Redesigning a nanobody against tRNA pseudouridine synthase A, one trial at a time

The target is tRNA pseudouridine synthase A from Magnetococcaceae, an enzyme that converts particular uridines in tRNA to pseudouridine. The binder is a nanobody of 114 residues, and both chains are numbered sequentially from the first residue shown.

Target sequence: MSGGKRLKQVGLQRFRITVEFDGSAFSGWQSQQNAPSVQQALEQALAPLHNEPIRVHGSGRTDAGVHATGQVAHFDAPAHRDAATYLRILNVRTPHSIAVLACQPVAESFHARYDAYYRQYLYRINTRKIPPALERSRVWHYPYLLDAERLAEASALLLGTHDFSSFRAAGCQSKSPVKFMRLIQWQQRGDEWQVSIGANAFLQHMVRNLVGTLVLVGKGDWPVARVAELLAARDRVQAGPTAPAWGLYLTHICYPGDQGEPCPPITPKI

Starting nanobody: QVQLQESGGGLVQAGGSLRLSCAASGSSISNKIAGWYRQAPGKQREFVAISYLEITNYAGSVKGRFTISRDNAKNTVYLQMNSLEPEDTAVYYCNVLINDKKYWGQGTQVTVSA

The predicted pose of the binder on its target:
């Protein structure tokens, strides 16, 4: 076997985990020097369990302050422990800002990042004039009236396959700005507005930049047609400001074999 | 002033088809956002389809069954509705945005029987 080694041959098993975390405790998912990260906390919890470092591979990065209810990751660890044992150890050894909700063995061909065909976020906005006290680190306080039909119209113009360069961060490392936007759906419940946003993948800051633009349309400051003009412009400077991280939640990541809501049918390669 | 007139509604059995028309007068709609909405009894008006330049998009519940199109010579927007289901029963409205101002038609009733 000149091409590589199999996990079984070295006593390892691949595990998939589902992770909830409070992003306010972290400088994002990705391990960094001199800053707490979700990845580092998970790796530190696993480190005593093997004589080699155990790397945790997430489905994608989340920005500093962004929350998750359904981040997915994988790691390779000694096969003599079962998934239930790893689940228990991860929850005992990580801070209370992290909850590992599930752990299961998967094939060594599974990759949390590269096998994902769909990612979904939720963004929470509170439009009450007085700022929220209890939810201050969980929602974006945007004390303006939003028009539901304007939001739906602008959102509908953004669905499908487009070049989303106008909504990427300046430092974005993605190979392609072309993404397949499958879902942008708004709901209002009293003073709270929520938008669910789902695509095959996202550029850096893309969801927060989309939300920052869409609220300007919803408020009536920008015409609905502006979002189509922004797609054509391919110029981040023309789009709205980046919405705060603390309103954003990574909620779902879908893989082949995952069935049912909210995972959409797999589409042909884009 | 700008006026929109819907037509083509009616009663149809499940699995059937209808074509709705929205004729505009008072302004050209050829380079304007045009859309279709529907309102079932006791529900809020909901998005169905939108057309702007090269972009057409649909609500998930109608995607693959409904098609929005235009005839610029007739200043008209269409909604072709295929494989109709009882849940599609509603009053259907077209709208057009001209200088970011919404104009609505009077609506046309679509009733789909089981």
């Amino acid at each position: 076997m000149s091409g590589g080694k199999r996990l079984k041959q070295v006593g390892l098993q691949r595990f998939r985990i589902t992770v909830e975390f409070d992003g306010s405790a972290f400088s994002g998912w990705q391990s960094q020097q001199n800053a707490p990260s979700v990845q580092q906390a998970l790796e530190q919890a696993l480190a005593p369990l093997h004589n080699e470092p155990i790397r945790v591979h997430g489905s994608g990065r989340t920005d500093a302050g962004v929350h998750a209810t359904g981040q997915v990751a994988h790691f390779d660890a000694p096969a003599h422990r079962d998934a239930a044992t790893y689940l228990r150890i991860l929850n005992v050894r990580t801070p209370h800002s992290i909850a590992v909700l599930a752990c299961q063995p998967v094939a060594e061909s599974f990759h949390a990042r590269y096998d994902a065909y769909y990612r979904q976020y939720l963004y929470r906005i509170n439009t009450r004039k007085i700022p929220p006290a209890l939810e201050r680190s969980r929602v974006w306080h945007y004390p303006y009236l939003l028009d539901a039909e304007r939001l739906a119209e602008a959102s509908a113009l953004l669905l499908g396959t487009h070049d989303f360069s106008s909504f990427r961060a300046a430092g974005c490392q993605s190979k392609s700005p072309v993404k397949f936007m499958r879902l942008i759906q708004w709901q209002q419940r009293g003073d709270e507005w929520q938008v669910s946003i789902g695509a095959n993948a996202f550029l850096q800051h893309m969801v927060r930049n989309l939300v920052g633009t869409l609220v300007l349309v919803g408020k009536g400051d920008w015409p609905v047609a502006r979002v189509a003009e922004l797609l054509a412009a391919r110029d981040r400077v023309q789009a709205g400001p980046t919405a705060p991280a603390w309103g954003l939640y990574l909620t779902h990541i879908c893989y082949p074999g995952d069935q049912g809501e909210p995972c959409p049918p797999i589409t042909p390669k884009i | 002033q700008v006026q929109l007139q819907e037509s083509g509604g009616g009663l149809v059995q499940a699995g059937g088809s209808l074509r709705l028309s929205c004729a505009a007068s008072g302004s050209s709609i050829s380079n304007k956002i045009a859309g279709w909405y529907r309102q079932a009894p006791g529900k809020q008006r909901e998005f169905v389809a939108i057309s702007y330049l090269e972009i057409t998009n649909y609500a998930g519940s109608v995607k693959g069954r409904f098609t929005i199109s235009r005839d610029n010579a007739k200043n008209t927007v269409y909604l072709q509705m295929n494989s109709l289901e009882p849940e599609d029963t509603a009053v259907y409205y077209c709208n057009v945005l001209i200088n970011d101002k919404k104009y609505w038609g009077q609506g046309t009733q679509v009733t789909v029987s089981a």

Everything below is computed, structures and outcomes alike; nothing has been measured, so whether any of these designs really binds is unknown.

The site on the target is mostly helical. One helical stretch runs from E149 to L158 and offers charge at one end (E149, R150, E153) and small or greasy residues at the other (A156, L157, L158). A second stretch, V224 to L231, adds more nonpolar surface, and the loop residues L159, G160, W222 and P223 lie at the edges.

The starting nanobody matches this pattern. In CDR1, I33 rests on the target's V224 and A225. In CDR2, I50, Y52 and I55 cover the greasy patch around L157, while the side chain of N57 hydrogen-bonds to the target's backbone at A156 and L159. In CDR3, D100 forms a salt bridge with R150 and K102 forms salt bridges with E149 and E153. From the framework, F47 sits against A156, and R45 pairs with E149.

Each trial changes the current lead, meaning the best design so far, and is compared with it.

1. The first trial makes the mutation K32N, in CDR1. So, the K32N variant versus the starting design: the variant is predicted to bind tighter, and it becomes the current lead. Neither the old lysine nor the new asparagine holds a steady contact with the target, so the contacts don't explain the gain.

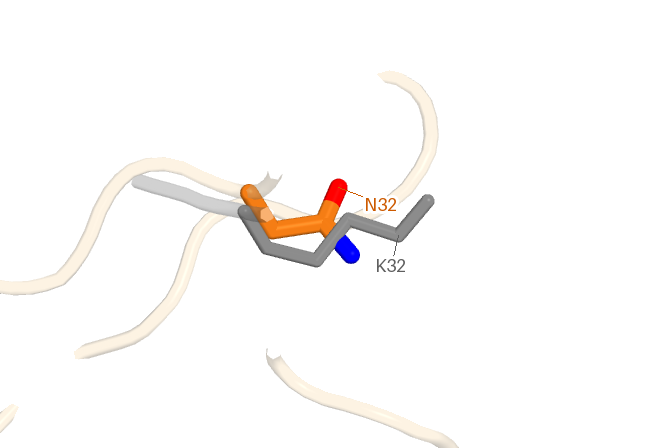
K32N in CDR1, with the old side chain in gray and the new one in orange; no target residue, which would be blue, is close enough to be drawn. Only one of the repeated predictions is pictured each time, with dashes for its possible hydrogen bonds; a bond that most other predictions lack is treated as absent in the text.

2. This trial combines three mutations: E54D and T56I in CDR2, and K102R in CDR3. What the trio produces, where the target is concerned, is tighter predicted binding, and all three are carried forward. Positions 54 and 56 touch nothing steadily on the target before or after. At 102, lysine's salt bridges with the target's E149 and E153 are kept by arginine, which also lies against both residues. Arginine's larger charged group may suit this acidic pair, but the three mutations arrive together, so none can be given the credit.

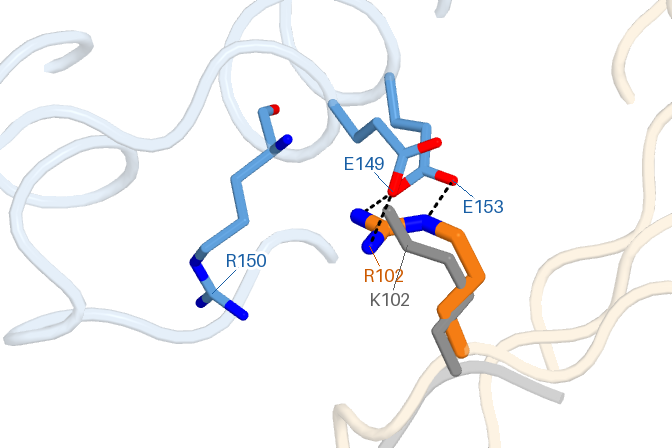
K102R in CDR3, beside E149, R150 and E153 of the target.

3. Here the mutation is D100N, in CDR3. In the D100N variant, the interaction with the target is predicted to be greatly weakened, so the current lead stays. The aspartate forms a salt bridge with the target's R150, touches P223 and hydrogen-bonds to the backbone of V224. The asparagine still hydrogen-bonds to R150 and touches P223, but the bond to V224's backbone is gone. Asparagine is close to aspartate in size but carries no charge, so losing the ionic attraction to R150 is a likely part of the cost.

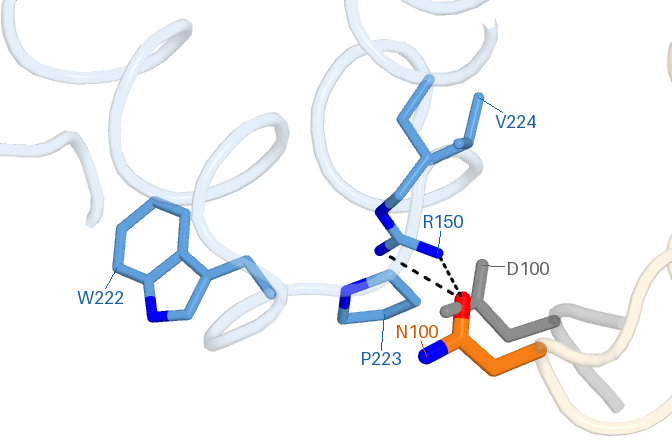
D100N in CDR3, near R150, W222, P223 and V224 of the target.

4. The same position is tried again with D100K. So, the D100K variant versus the current lead: the variant is predicted to bind far weaker, and it is dropped. The model finds no placement for it that can be trusted, so its contacts can't be read. The likely problem is charge, since lysine would set a positive group near the positive R150 where the aspartate had an opposite one.

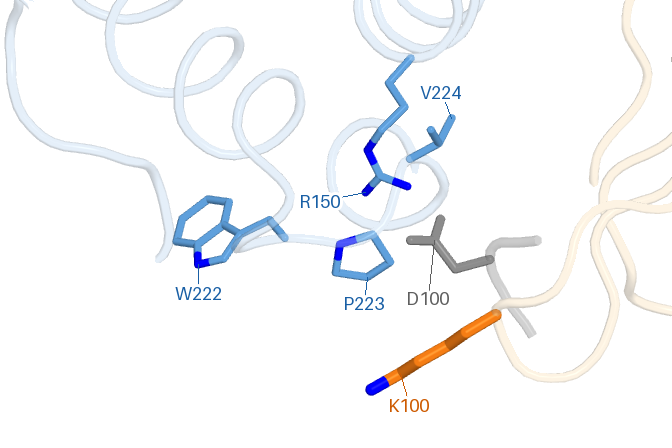
D100K in CDR3, near R150, W222, P223 and V224 of the target.

5. The next mutation is L97D, also in CDR3. What L97D produces, where the target is concerned, is tighter predicted binding, and it joins the current lead. The leucine lies against the target's E153 and V224. The aspartate keeps only the contact with E153, and there it brings one negative charge close to another. Elsewhere, I33 now reaches E153 as well, while R45 loses its salt bridge with E149. On paper this looks like a poor exchange, and the contacts don't account for the gain.

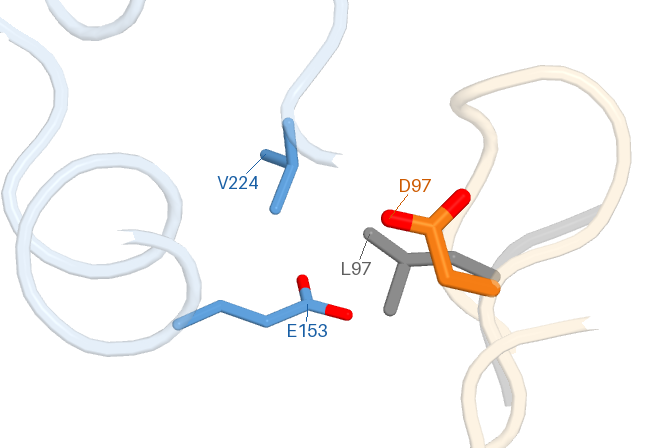
L97D in CDR3, near E153 and V224 of the target.

6. Position 97 is changed again, this time by D97E. In the D97E variant, the interaction with the target is predicted to be greatly weakened, and the current lead stands. Glutamate has the same charge as aspartate and is still close to E153, but it now leans on V224, and I33 loses its contact with E153. Since the charge is unchanged, the extra length of the side chain is the likelier culprit.

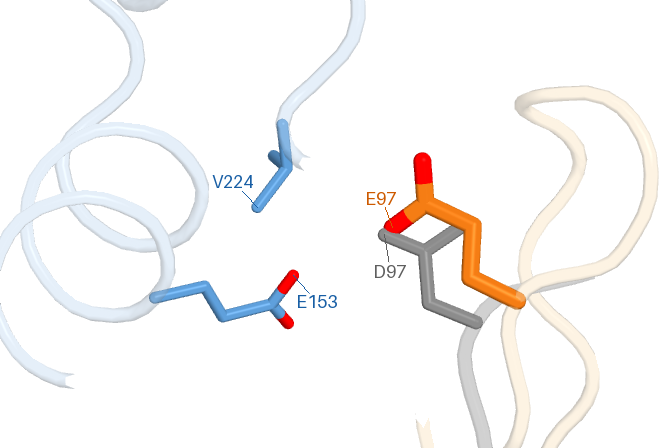
D97E in CDR3, near E153 and V224 of the target.

7. A third change at this position is D97S. So, the D97S variant versus the current lead: they are predicted to bind about the same, and the lead keeps its aspartate. Serine removes the like charge facing E153 and hydrogen-bonds to that residue instead. One might expect that to help, yet the prediction barely moves. Aspartate and serine are both small and polar, which may be what matters most here.

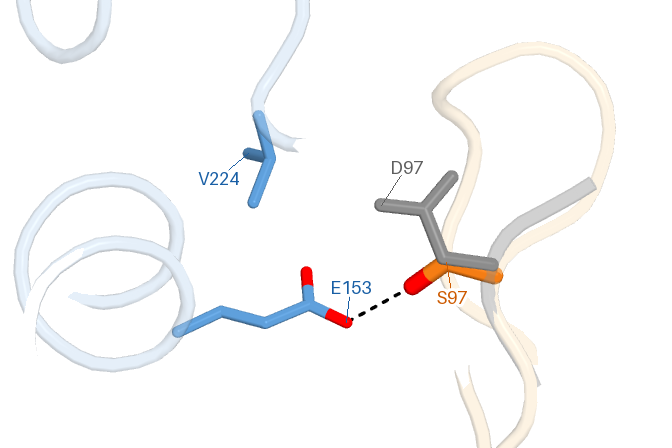
D97S in CDR3, near E153 and V224 of the target.

8. The mutation R102D reverses a charge in CDR3. What R102D produces, where the target is concerned, is far weaker predicted binding, and it is not kept. The arginine forms salt bridges with the target's E149 and E153 and lies against E153. With aspartate the model settles on no reliable pose. A negative side chain facing two glutamates should be repelled where the arginine was attracted.

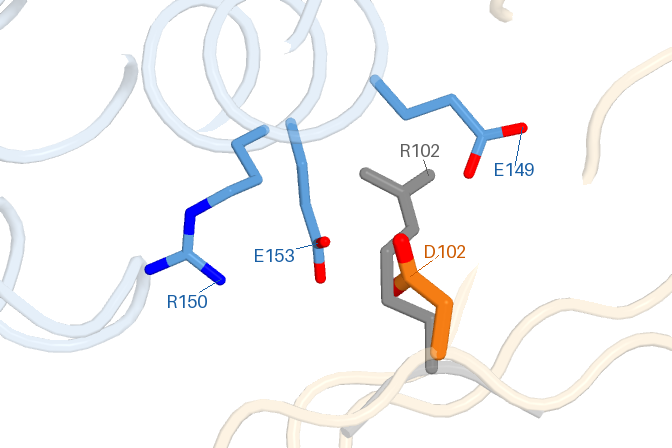
R102D in CDR3, laid onto the earlier design's pose, beside E149, R150 and E153 of the target.

9. D100N returns, now on a lead that carries D97. In the D100N variant, the interaction with the target is again predicted to be weakened, though less drastically than before, and the lead is unchanged. This time the asparagine keeps every partner the aspartate had: R150, P223 and the backbone of V224. What it can't keep is the salt bridge, only a hydrogen bond to R150, which again suggests that the negative charge matters.

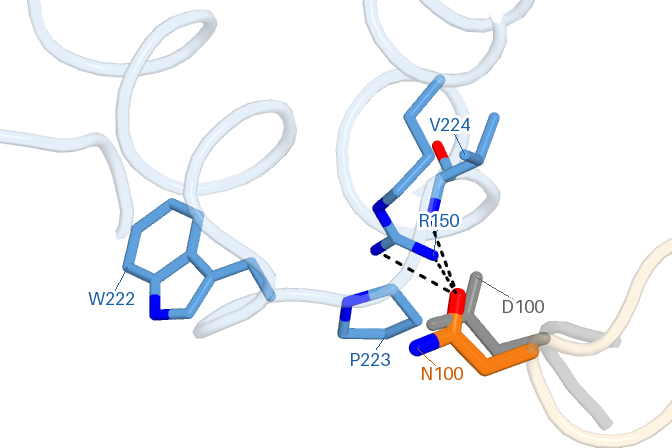
D100N in CDR3 of the later lead, near R150, W222, P223 and V224 of the target.

10. In CDR2, the mutation is N57V. So, the N57V variant versus the current lead: the variant is predicted to bind far weaker, and the lead stays as it is. The side chain of N57 hydrogen-bonds to the target's backbone at A156, L157 and L159, and rests on L159. Valine's side chain can't form hydrogen bonds, so those links would be lost. The variant has no dependable pose to show what replaces them.

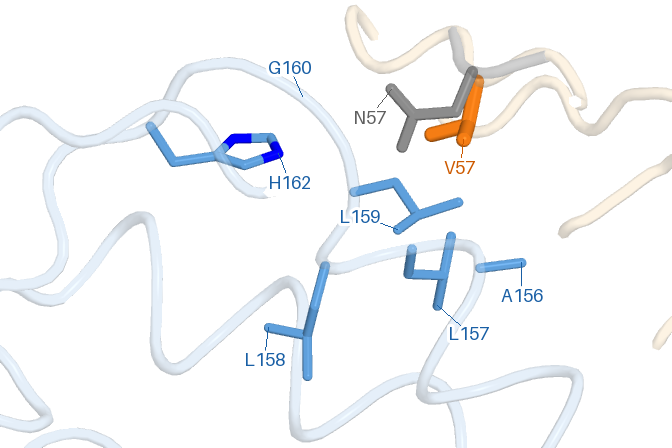
N57V in CDR2, laid onto the earlier design's pose, near A156, L157, L159 and H162 of the target.

11. Three mutations come together here: N57K in CDR2, with D100G and R102N in CDR3. What this trio produces, where the target is concerned, is far weaker predicted binding, and none of it is carried forward. The model offers no trustworthy pose. The set strips out the aspartate that pairs with R150 and the arginine that pairs with E149 and E153, and it replaces the asparagine that bonds to the target's backbone. Losing both charged partnerships probably hurts, but the trial can't say how much each change contributes.

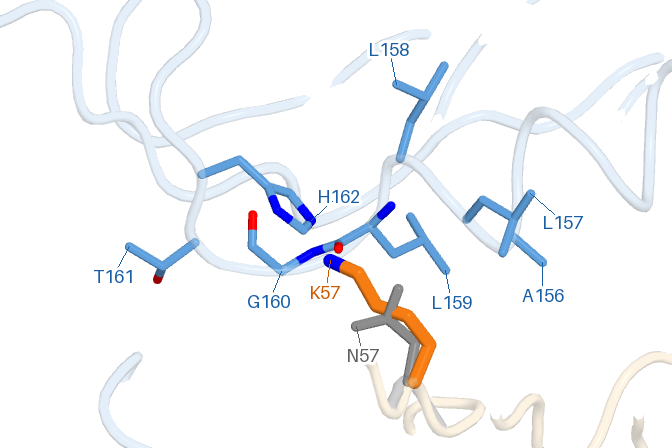
N57K in CDR2, laid onto the earlier design's pose, near A156, L157, L159 and H162 of the target.

12. In CDR1, the mutation is I33R. In the I33R variant, the interaction with the target is predicted to be greatly weakened, and the lead keeps its isoleucine. That isoleucine sits against the target's E153 and A225. An arginine might have been expected to pair with E153, but the model gives it no convincing placement. A large charged group is probably a poor fit for a spot lined partly by nonpolar residues.

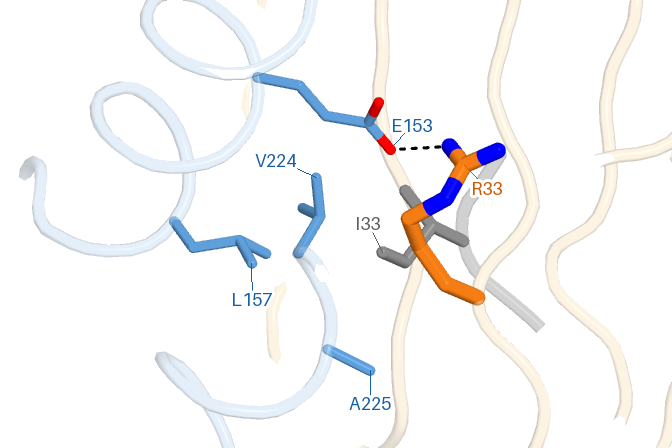
I33R in CDR1, near E153, L157, V224 and A225 of the target.

13. The opposite charge is tried at the same position with I33E. So, the I33E variant versus the current lead: the variant is predicted to bind far weaker, and it is set aside. Again no pose is reliable. Glutamate gives up isoleucine's greasy surface and would also bring a negative charge towards E153.

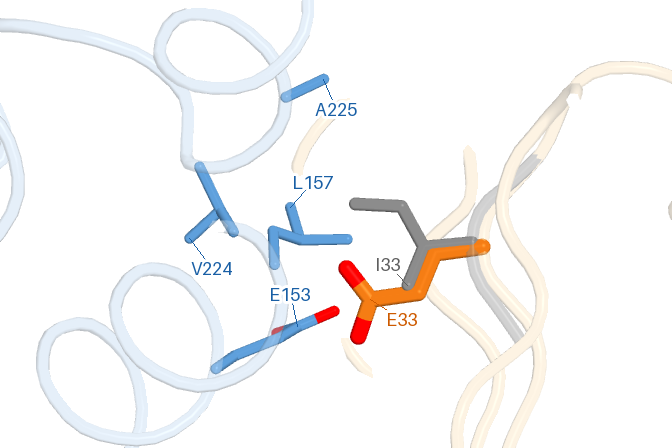
I33E in CDR1, laid onto the earlier design's pose, near E153, L157, V224 and A225 of the target.

14. Back in CDR2, the mutation is Y52W. What Y52W produces, where the target is concerned, is far weaker predicted binding, so the tyrosine stays. It lies across the target's L157, A225 and A228. Tryptophan is also aromatic but bulkier, and there may be no room for it; with no firm pose for the variant, that remains a guess.

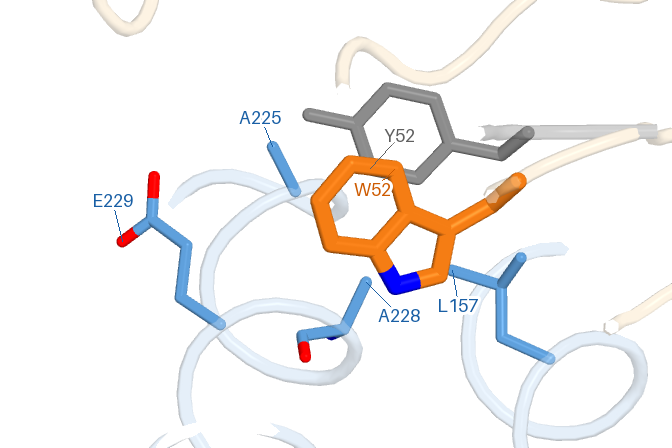
Y52W in CDR2, near L157, A225, A228 and E229 of the target.

15. This trial joins I33L in CDR1 with D97Y and D100N in CDR3. In the triple variant, the interaction with the target is predicted to be greatly weakened, and the current lead holds. L33 touches V224 and A225, and Y97 gains a hydrogen bond to E153 and rests on E153 and V224. Y37, in the framework, also picks up contacts with E149 and E153. Against that, N100 keeps only P223, losing both R150 and the backbone of V224. D100N is unfavorable by itself in earlier trials, so it probably contributes, but the shares of I33L and D97Y can't be separated.

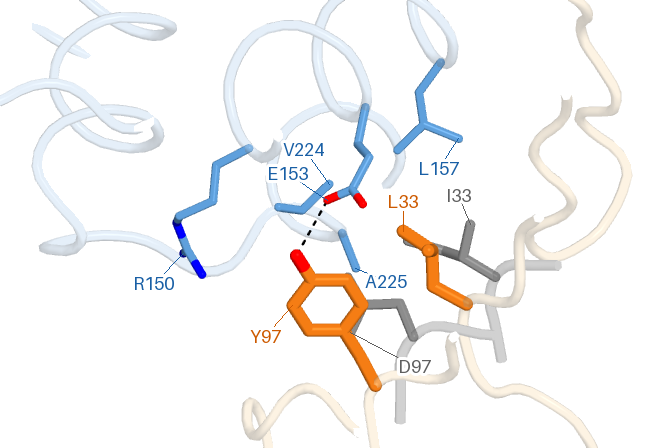
I33L and D97Y, near R150, E153, L157, V224 and A225 of the target.

16. The mutation I55V trims a side chain in CDR2. So, the I55V variant versus the current lead: the variant is predicted to bind weaker, and the isoleucine is retained. It rests on the target's L157, H162 and A228; valine keeps the first two but loses A228. Y52 gains a hydrogen bond to E229, which evidently doesn't make up the difference. Valine is the smaller side chain, so lost nonpolar contact is the likely reason.

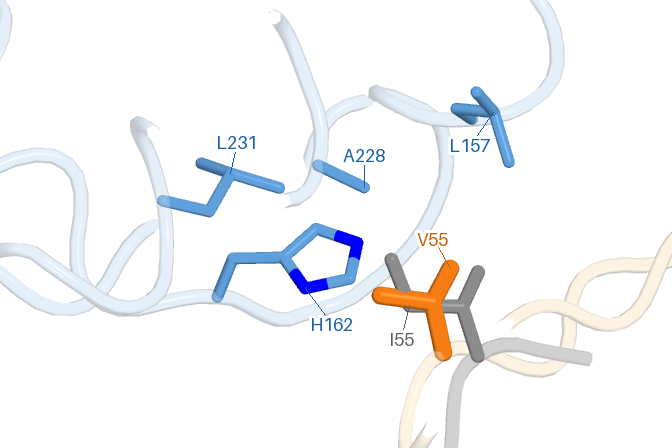
I55V in CDR2, near L157, H162, A228 and L231 of the target.

The best design overall is therefore the lead that emerged from trial 5. It carries K32N, E54D, T56I, L97D and K102R, and is predicted to bind far better than the starting nanobody.

Final nanobody: QVQLQESGGGLVQAGGSLRLSCAASGSSISNNIAGWYRQAPGKQREFVAISYLDIINYAGSVKGRFTISRDNAKNTVYLQMNSLEPEDTAVYYCNVDINDKRYWGQGTQVTVSA

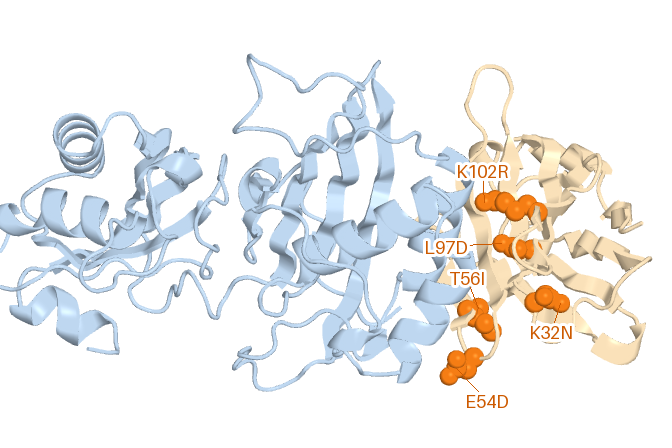
The whole final complex, with the target in pale blue, the nanobody in pale orange, and the side chains that differ from the start shown as orange spheres.

What does this target want from a binder? The predictions favor matching its charges first. Position 100 should be aspartate, opposite R150: asparagine loses ground both times and lysine does badly. Position 102 should be positive, facing E149 and E153, and aspartate there is strongly disfavored. Whether arginine really beats lysine is open, because that swap came with two others.

The greasy patch calls for nonpolar side chains of the right size. At 33, isoleucine is favored and a charge of either sign is not; leucine was never tried alone. At 55, isoleucine is preferred to valine, and at 52, tyrosine to tryptophan. F47 and I50 also cover this patch, but neither was varied.

Position 57 wants a side chain that can hydrogen-bond to the target's exposed backbone, as asparagine does and valine can't. Position 97 favors something small and polar: aspartate and serine come out about equal, while leucine and glutamate fall behind. The benefit of aspartate so close to E153 remains unexplained, as does that of asparagine at 32, so both are better treated as observations than as rules.